User: An exposed phenylalanine sits amid methionines on a helix of my target, Protein C10. How does my minibinder meet it?

Target: MARSETMPVLTSELAIEILGKTLEELQTPQNVKKLDEAKDNVGNEMLKMMQFLFPIVMQVQMDVIKEFGFPGGRDGIIKFAQMLRSLEREDAEVARLNALIKAYYLPPVSVNTGESPAEERASS

Starting binder: SSLDEAAIEGAVRFLMLTLGVENAEIARELVRRAYRRAKRRVKAELGTDKEEFTPDEVGKALYYVLSPGLYFLAGEIKEEERRARERAQ

The two are predicted to dock like this:
């Protein structure tokens, strides 16, 4: 029987599966309702938007990584994010999926995965 | 500036409330370091050299600090808290 003391190795393929499951859970009616209600409470302050939205997204992601054998709770998601950061630099699909998750608690901002907001200046 | 300091303090409070960071002084130092990098990124995106940001620009810099590195920052802070405890032995 596999020992649960050891976290699985986080490959790009496993990260894609985990991030995809996180996005699916964020789209459930219960979470959509929580997120919509949190947006109504935020007003125009960007830090408050993050304070009200981020905990919802964090909880969903914590629950998902626990299903894949990572430690539960805050220490587990911190370790997961540390491993994910290297993969984001190496795998554009990991970076894209993680950016979609982050968009739930951040305004739509240009992602610096090789492009900047100015690149779309219609230079043509 | 006082807007920059307010953003840094807001992020520190957020890390303590949400991710279990315990030492505000350690958190502030690491957040300030990340914030300086985020301001340089925002300056590059805007094409400006200005040092005084508007509230919206400060908020954008803060989002860059928190979104790509929030968990990473919390991990670094917790590790530094452990090292400080070991030195006090």
């Amino acid at each position: 029987m596999a020992r649960s003391e050891t976290m699985p190795v986080l490959t790009s393929e496993l990260a894609i599966e985990i991030l995809g499951k996180t996005l699916e859970e964020l789209q459930t009616p219960q979470n959509v309702k929580k997120l919509d209600e949190a947006k109504d409470n935020v007003g125009n302050e960007m830090l408050k938007m993050m304070q009200f939205l981020f905990p919802i997204v964090m909880q969903v992601q914590m629950d998902v990584i626990k299903e894949f054998g990572f430690p539960g709770g805050r220490d587990g998601i911190i370790k997961f994010a540390q491993m994910l950061r290297s993969l984001e630099r190496e795998d554009a699909e990991v970076a894209r999926l993680n950016a979609l998750i982050k968009a739930y608690y951040l305004p739509p901002v240009s992602v610096n995965t090789g492009e900047s907001p100015a690149e779309e200046r219609a230079s043509s | 500036s006082s807007l920059d300091e307010a953003a840094i303090e807001g992020a520190v409070r957020f890390l303590m409330l949400t991710l279990g960071v315990e030492n505000a002084e350690i958190a502030r130092e690491l957040v300030r370091r990340a914030y300086r990098r985020a301001k340089r990124r925002v300056k590059a995106e805007l094409g400006t050299d200005k040092e005084e940001f508007t509230p919206d620009e400060v908020g954008k810099a803060l989002y860059y600090v928190l979104s790509p590195g929030l968990y990473f920052l919390a991990g670094e802070i917790k590790e530094e808290e452990r090292r400080a405890r070991e030195r006090a032995q």

Expert: That residue is target F54, surrounded by binder F14 and T18 from helix 1 and L70 and Y71 from helix 4. Binder helix 3 covers target M46, L47 and M50. All structures and binding effects here are computed, with no experimental test.

User: What would you expect D56->A to do to binding strength?

Expert: Probably nothing. In binder helix 3, D56 has no stable partner, and alanine only grazes target V109 and V111. Binder L46 and K60 pick up contacts nearby, but the start remains the current lead.

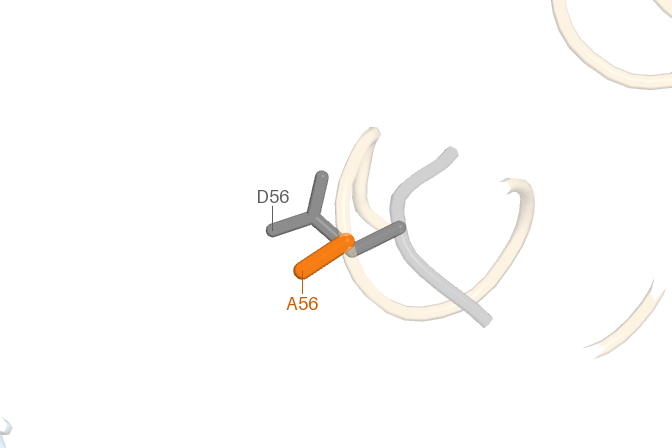
D56->A, with the old side chain gray and the new orange; target residues, blue when drawn, are too distant to appear. Throughout, dashed lines are the polar contacts of just the one model drawn; the text follows the consensus of the predictions, so the two can differ.

User: If I introduce Y63->R/Y71->I, does binding go down?

Expert: Yes, predicted binding drops. Binder Y63 rests against target M46 and L106, while binder Y71 spans target F54, M58, I77, I78 and A81. The variant cannot be placed reliably. Losing aromatic cover may hurt, but neither change is isolated.

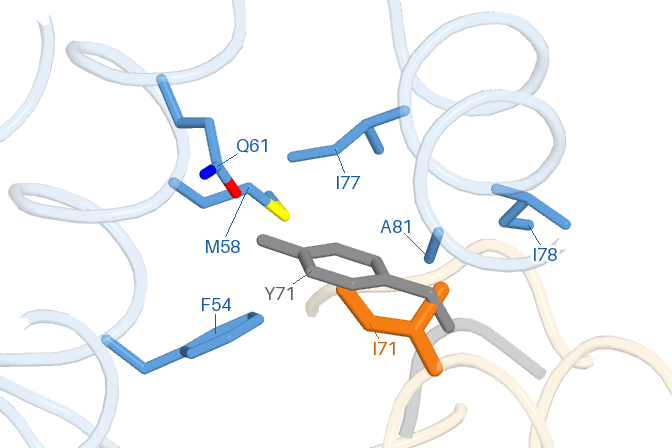
Y71->I beside target F54, M58, I77 and I78.

User: Does S67->A gain or lose affinity against the current lead?

Expert: Neither; modeled affinity is conserved. This helix 3 residue hydrogen-bonds to target K102 through its backbone, which alanine also does, so the hydroxyl seems dispensable.

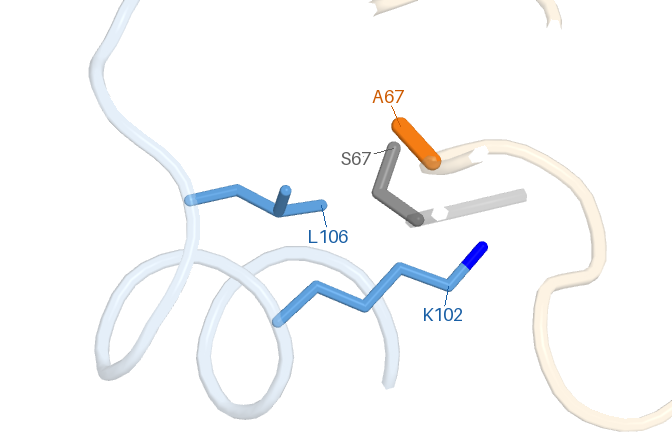
S67->A with target K102 and L106.

User: Does F72->D make it bind better?

Expert: No, predicted binding stays about the same. In helix 4, binder F72 lies against target Q82 and R85. Aspartate loses the first contact but forms a salt bridge with the arginine, plausibly an even trade.

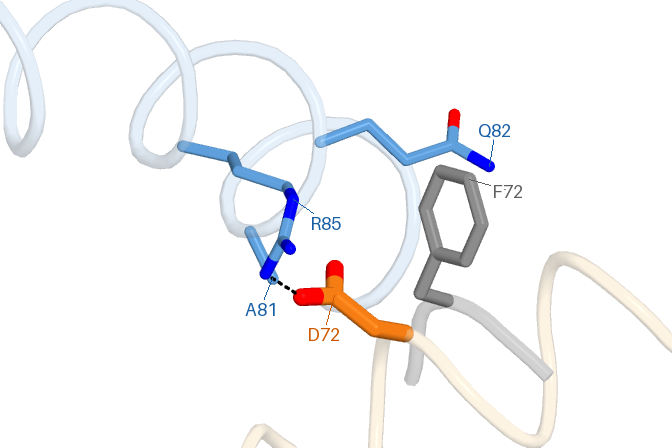
F72->D with target A81, Q82 and R85.

User: How does G10->V change affinity?

Expert: It probably leaves it unchanged. The helix 1 glycine only brushes target L47, and valine finds no lasting contact for its added bulk.

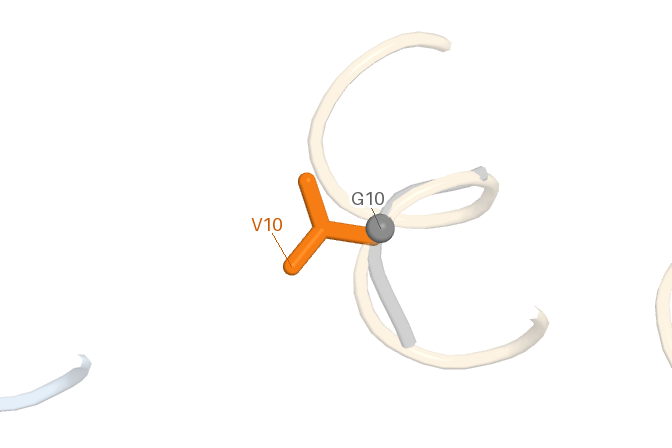
G10->V, with the old binder overlaid on the new pose.

User: What should L62->M do to binding, if anything?

Expert: Probably nothing. In helix 3, binder L62 leans on target L47, whereas methionine skims target M46 and L47. A more flexible nonpolar chain appears acceptable here.

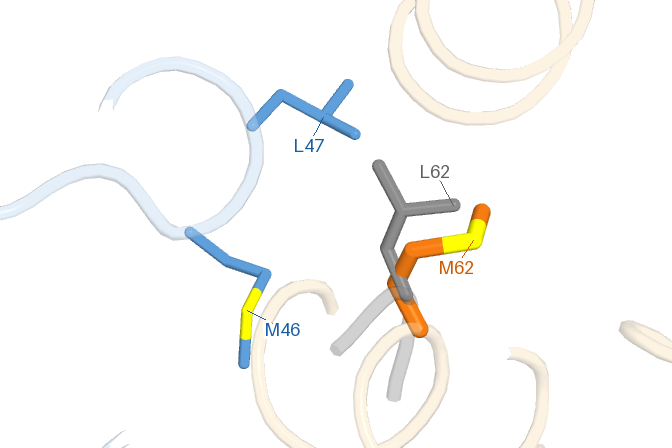
L62->M beside target M46 and L47.

User: Does binding fall with E45->I?

Expert: No, it is expected to hold steady. Neither side chain at this helix 2 position engages the target consistently. The start is still the current lead.

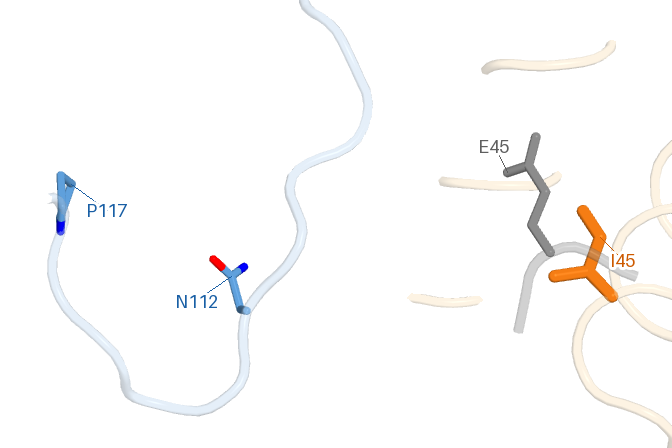
E45->I with target N112 and P117.

User: Is affinity gained or lost with L66->F?

Expert: It is gained, by prediction, and this variant becomes the current lead. From helix 3, leucine contacts target M50; phenylalanine keeps that and reaches target L106, suggesting that the larger ring bridges two nonpolar surfaces. Binder L46 and Y63 also gain contacts with target V111 and P108 respectively, and binder K60 hydrogen-bonds to the backbone of target V109.

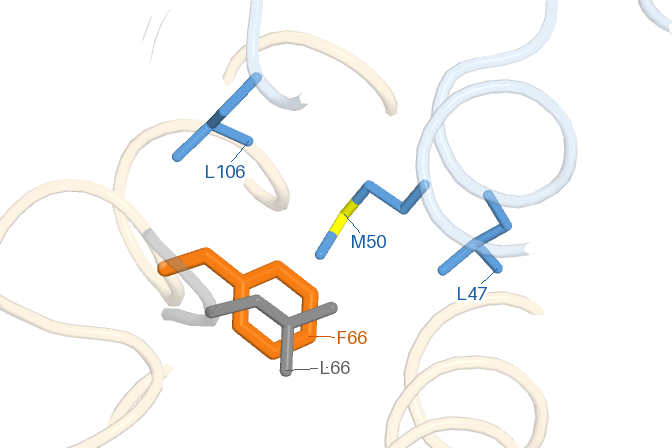
L66->F among target L47, M50 and L106.

User: Does Y64->L improve binding?

Expert: No, it is predicted to bind worse. Neither residue at this helix 3 position holds a target contact, so direct packing doesn't explain it. Binder K60 loses its bond to target V109, which may reflect an indirect shift.

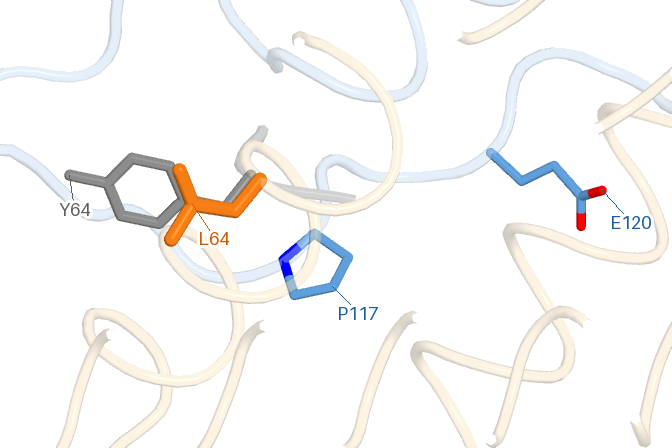
Y64->L with target P117 and E120.

User: How does A7->V/A11->Y affect affinity?

Expert: It probably lowers it. Both helix 1 alanines lightly touch target L47, and neither replacement does so steadily. Binder L46, K60 and Y63 lose contacts with target V111, V109 and M46 respectively. Extra bulk at either position may disturb how the binder sits.

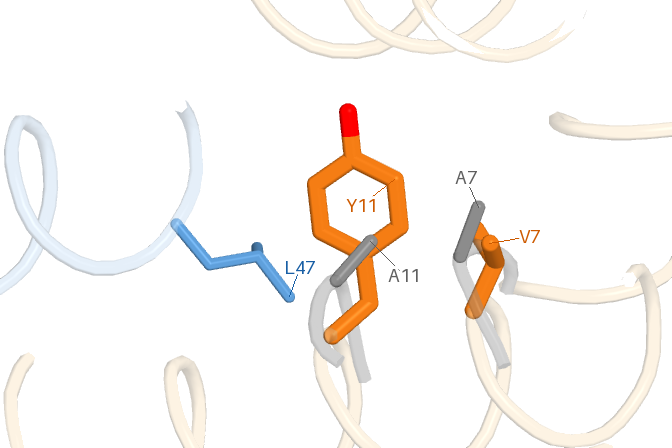
A7->V/A11->Y near target L47.

User: What do you expect from L70->R?

Expert: Probably much weaker binding. In the current lead, binder L70 nestles among target M50, F54 and Y105. Arginine yields no trustworthy pose, plausibly because burying a long, charged side chain in this nonpolar patch is costly.

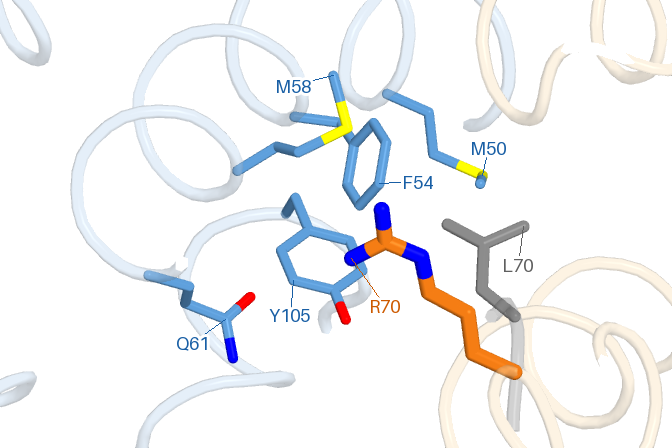
L70->R overlaid on the earlier pose, with target M50, F54 and Y105.

User: If I make A11->L/L19->D, does binding drop?

Expert: Yes, predicted binding falls steeply, and the bound arrangement is uncertain. Binder A11 grazes target L47, and binder L19 now lies against target F54. A carboxylate beside that ring is a plausible cause, though bulk at binder position 11 could contribute.

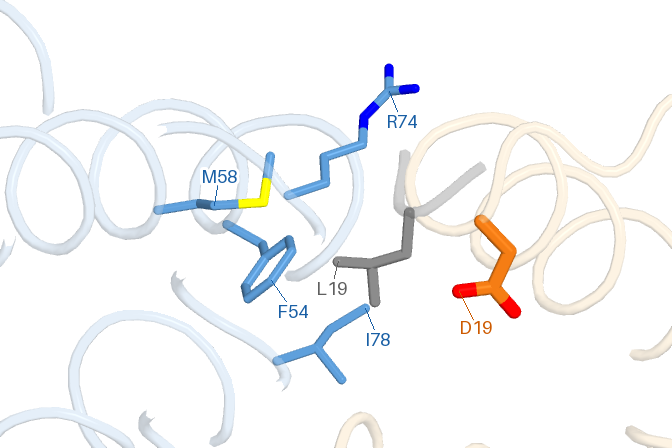
L19->D overlaid on the earlier pose, with target F54, M58, R74 and I78.

User: Does F72->L gain or lose affinity?

Expert: It gains predicted affinity and joins L66->F in the current lead. Leucine retains target Q82 and R85 and adds A81, although binder K60 loses its bond to target V109. With aspartate merely matching phenylalanine earlier, a compact nonpolar chain may fit this surface best.

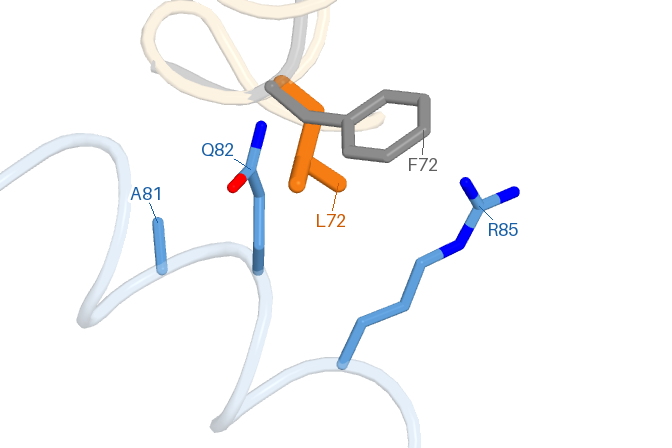
F72->L against target A81, Q82 and R85.

User: Does L70->P make it bind better?

Expert: Yes, modeled binding rises greatly, and the change is carried forward. Proline meets the same target M50, F54 and Y105, while binder F14 and Y71 lose contacts with target Q51 and Q61 respectively, so contacts don't explain the gain. Proline may stiffen the beginning of helix 4 while keeping the patch nonpolar, unlike arginine.

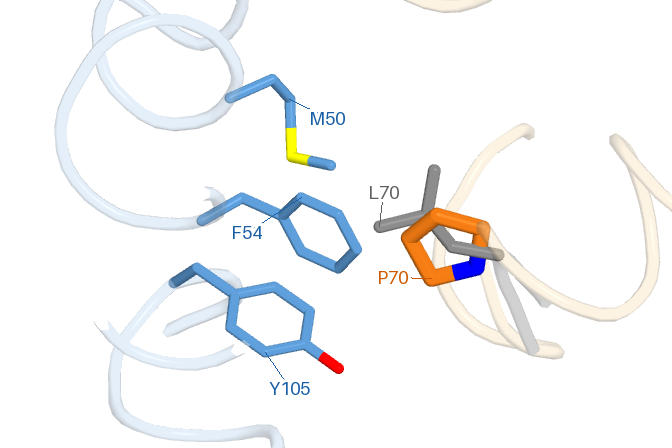
L70->P among target M50, F54 and Y105.

User: How does L19->V/Y63->F change affinity?

Expert: It probably lowers it sharply. Binder V19 keeps target F54 and makes a backbone hydrogen bond to target R74, while binder T18 loses both interactions. Binder F63 still covers target M46, L106 and P108 and adds P107, but lacks the hydroxyl that bonds to the L106 backbone. New contacts with target P55 and M62 apparently don't compensate, and either change could be responsible.

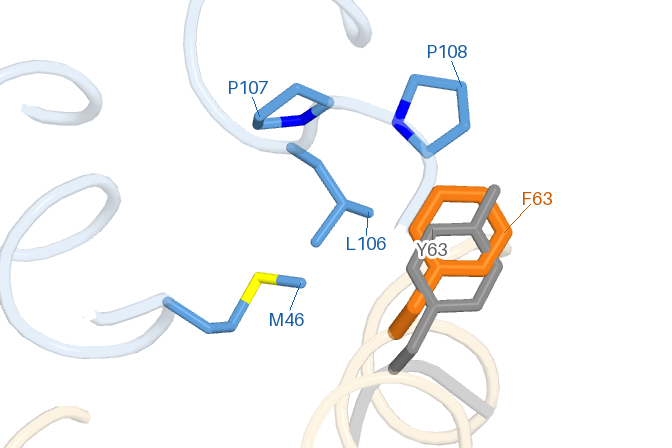
Y63->F with target M46, L106, P107 and P108.

User: What would L17->K/G59->N do to binding?

Expert: Probably strengthen it, and both changes enter the current lead. In helix 1, binder L17 bonds through its backbone to target R74, which lysine only brushes. In helix 3, glycine hardly reaches target M46, whereas asparagine hydrogen-bonds to the backbone of target N44 and M46 and rests on E45. Those bonds could explain the gain, but no variant separates the changes.

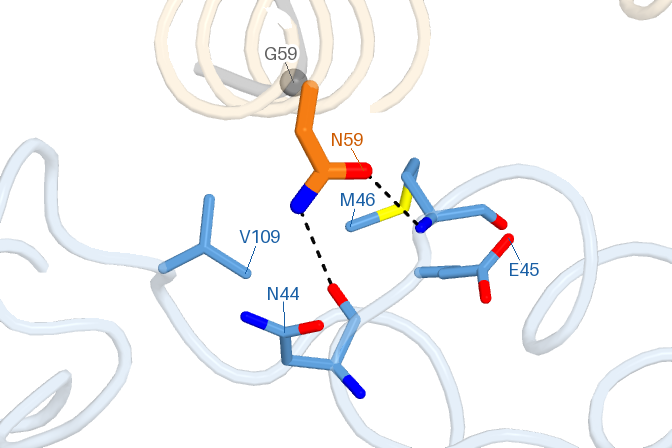
G59->N with target N44, E45, M46 and V109.

User: If I introduce Y63->H, does binding go down?

Expert: No, computed binding holds steady, and the current lead stands. Histidine keeps tyrosine's contacts with target M46, L106 and V109, and trades target P108 for a hydrogen bond to the P107 backbone. A smaller polar ring seems to serve equally well.

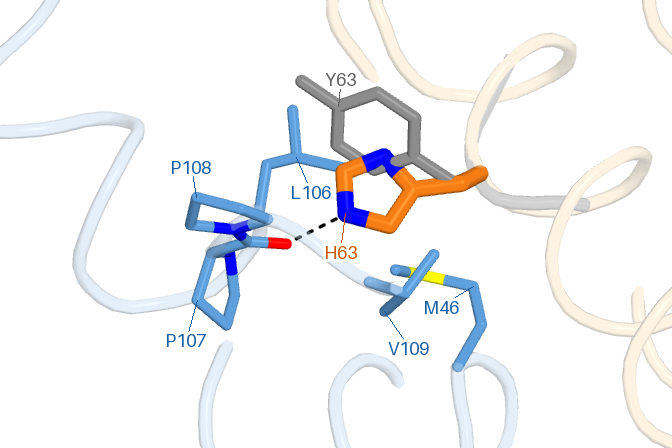
Y63->H with target M46, L106, P107, P108 and V109.

User: Which design comes out best overall?

Expert: The one carrying L17->K/G59->N/L66->F/L70->P/F72->L, predicted to bind far better than the start, with a confidently modeled interface: SSLDEAAIEGAVRFLMKTLGVENAEIARELVRRAYRRAKRRVKAELGTDKEEFTPDEVNKALYYVFSPGPYLLAGEIKEEERRARERAQ

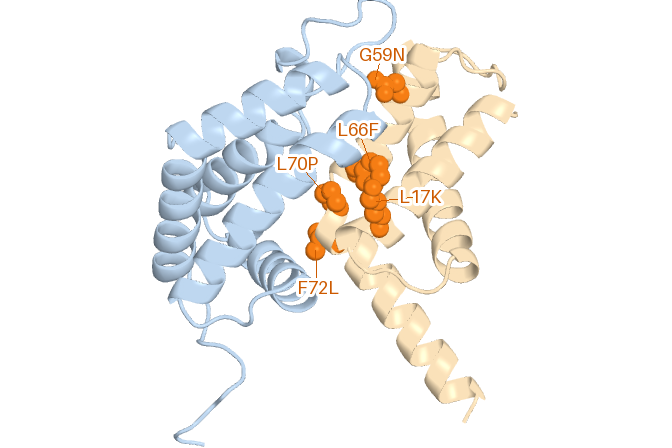
The final complex, with the target pale blue, the binder pale orange and side chains differing from the start as orange spheres.

User: What does this target want from a binder?

Expert: The predictions favor nonpolar cover over target M46, M50, F54 and M58, supplied by binder F14, T18, L19, F66, P70 and Y71. The clearest single-change preferences on the binder are an aromatic ring at 66, proline at 70 and leucine at 72. Position 63 accepts either tyrosine or histidine, both rings able to hydrogen-bond.

Around that core, binder N59 and K60 bond to the backbone of target loops, and binder K78 pairs with target D75, though their individual worth is untested. Binder positions 10, 45, 56, 62 and 67 tolerate the substitutions tried.

The predictions argue against arginine at binder position 70 and leucine at 64. Less certainly, because these changes come in pairs, they disfavor added bulk at 7 and 11, replacing L19 or Y71, and arginine or phenylalanine at 63.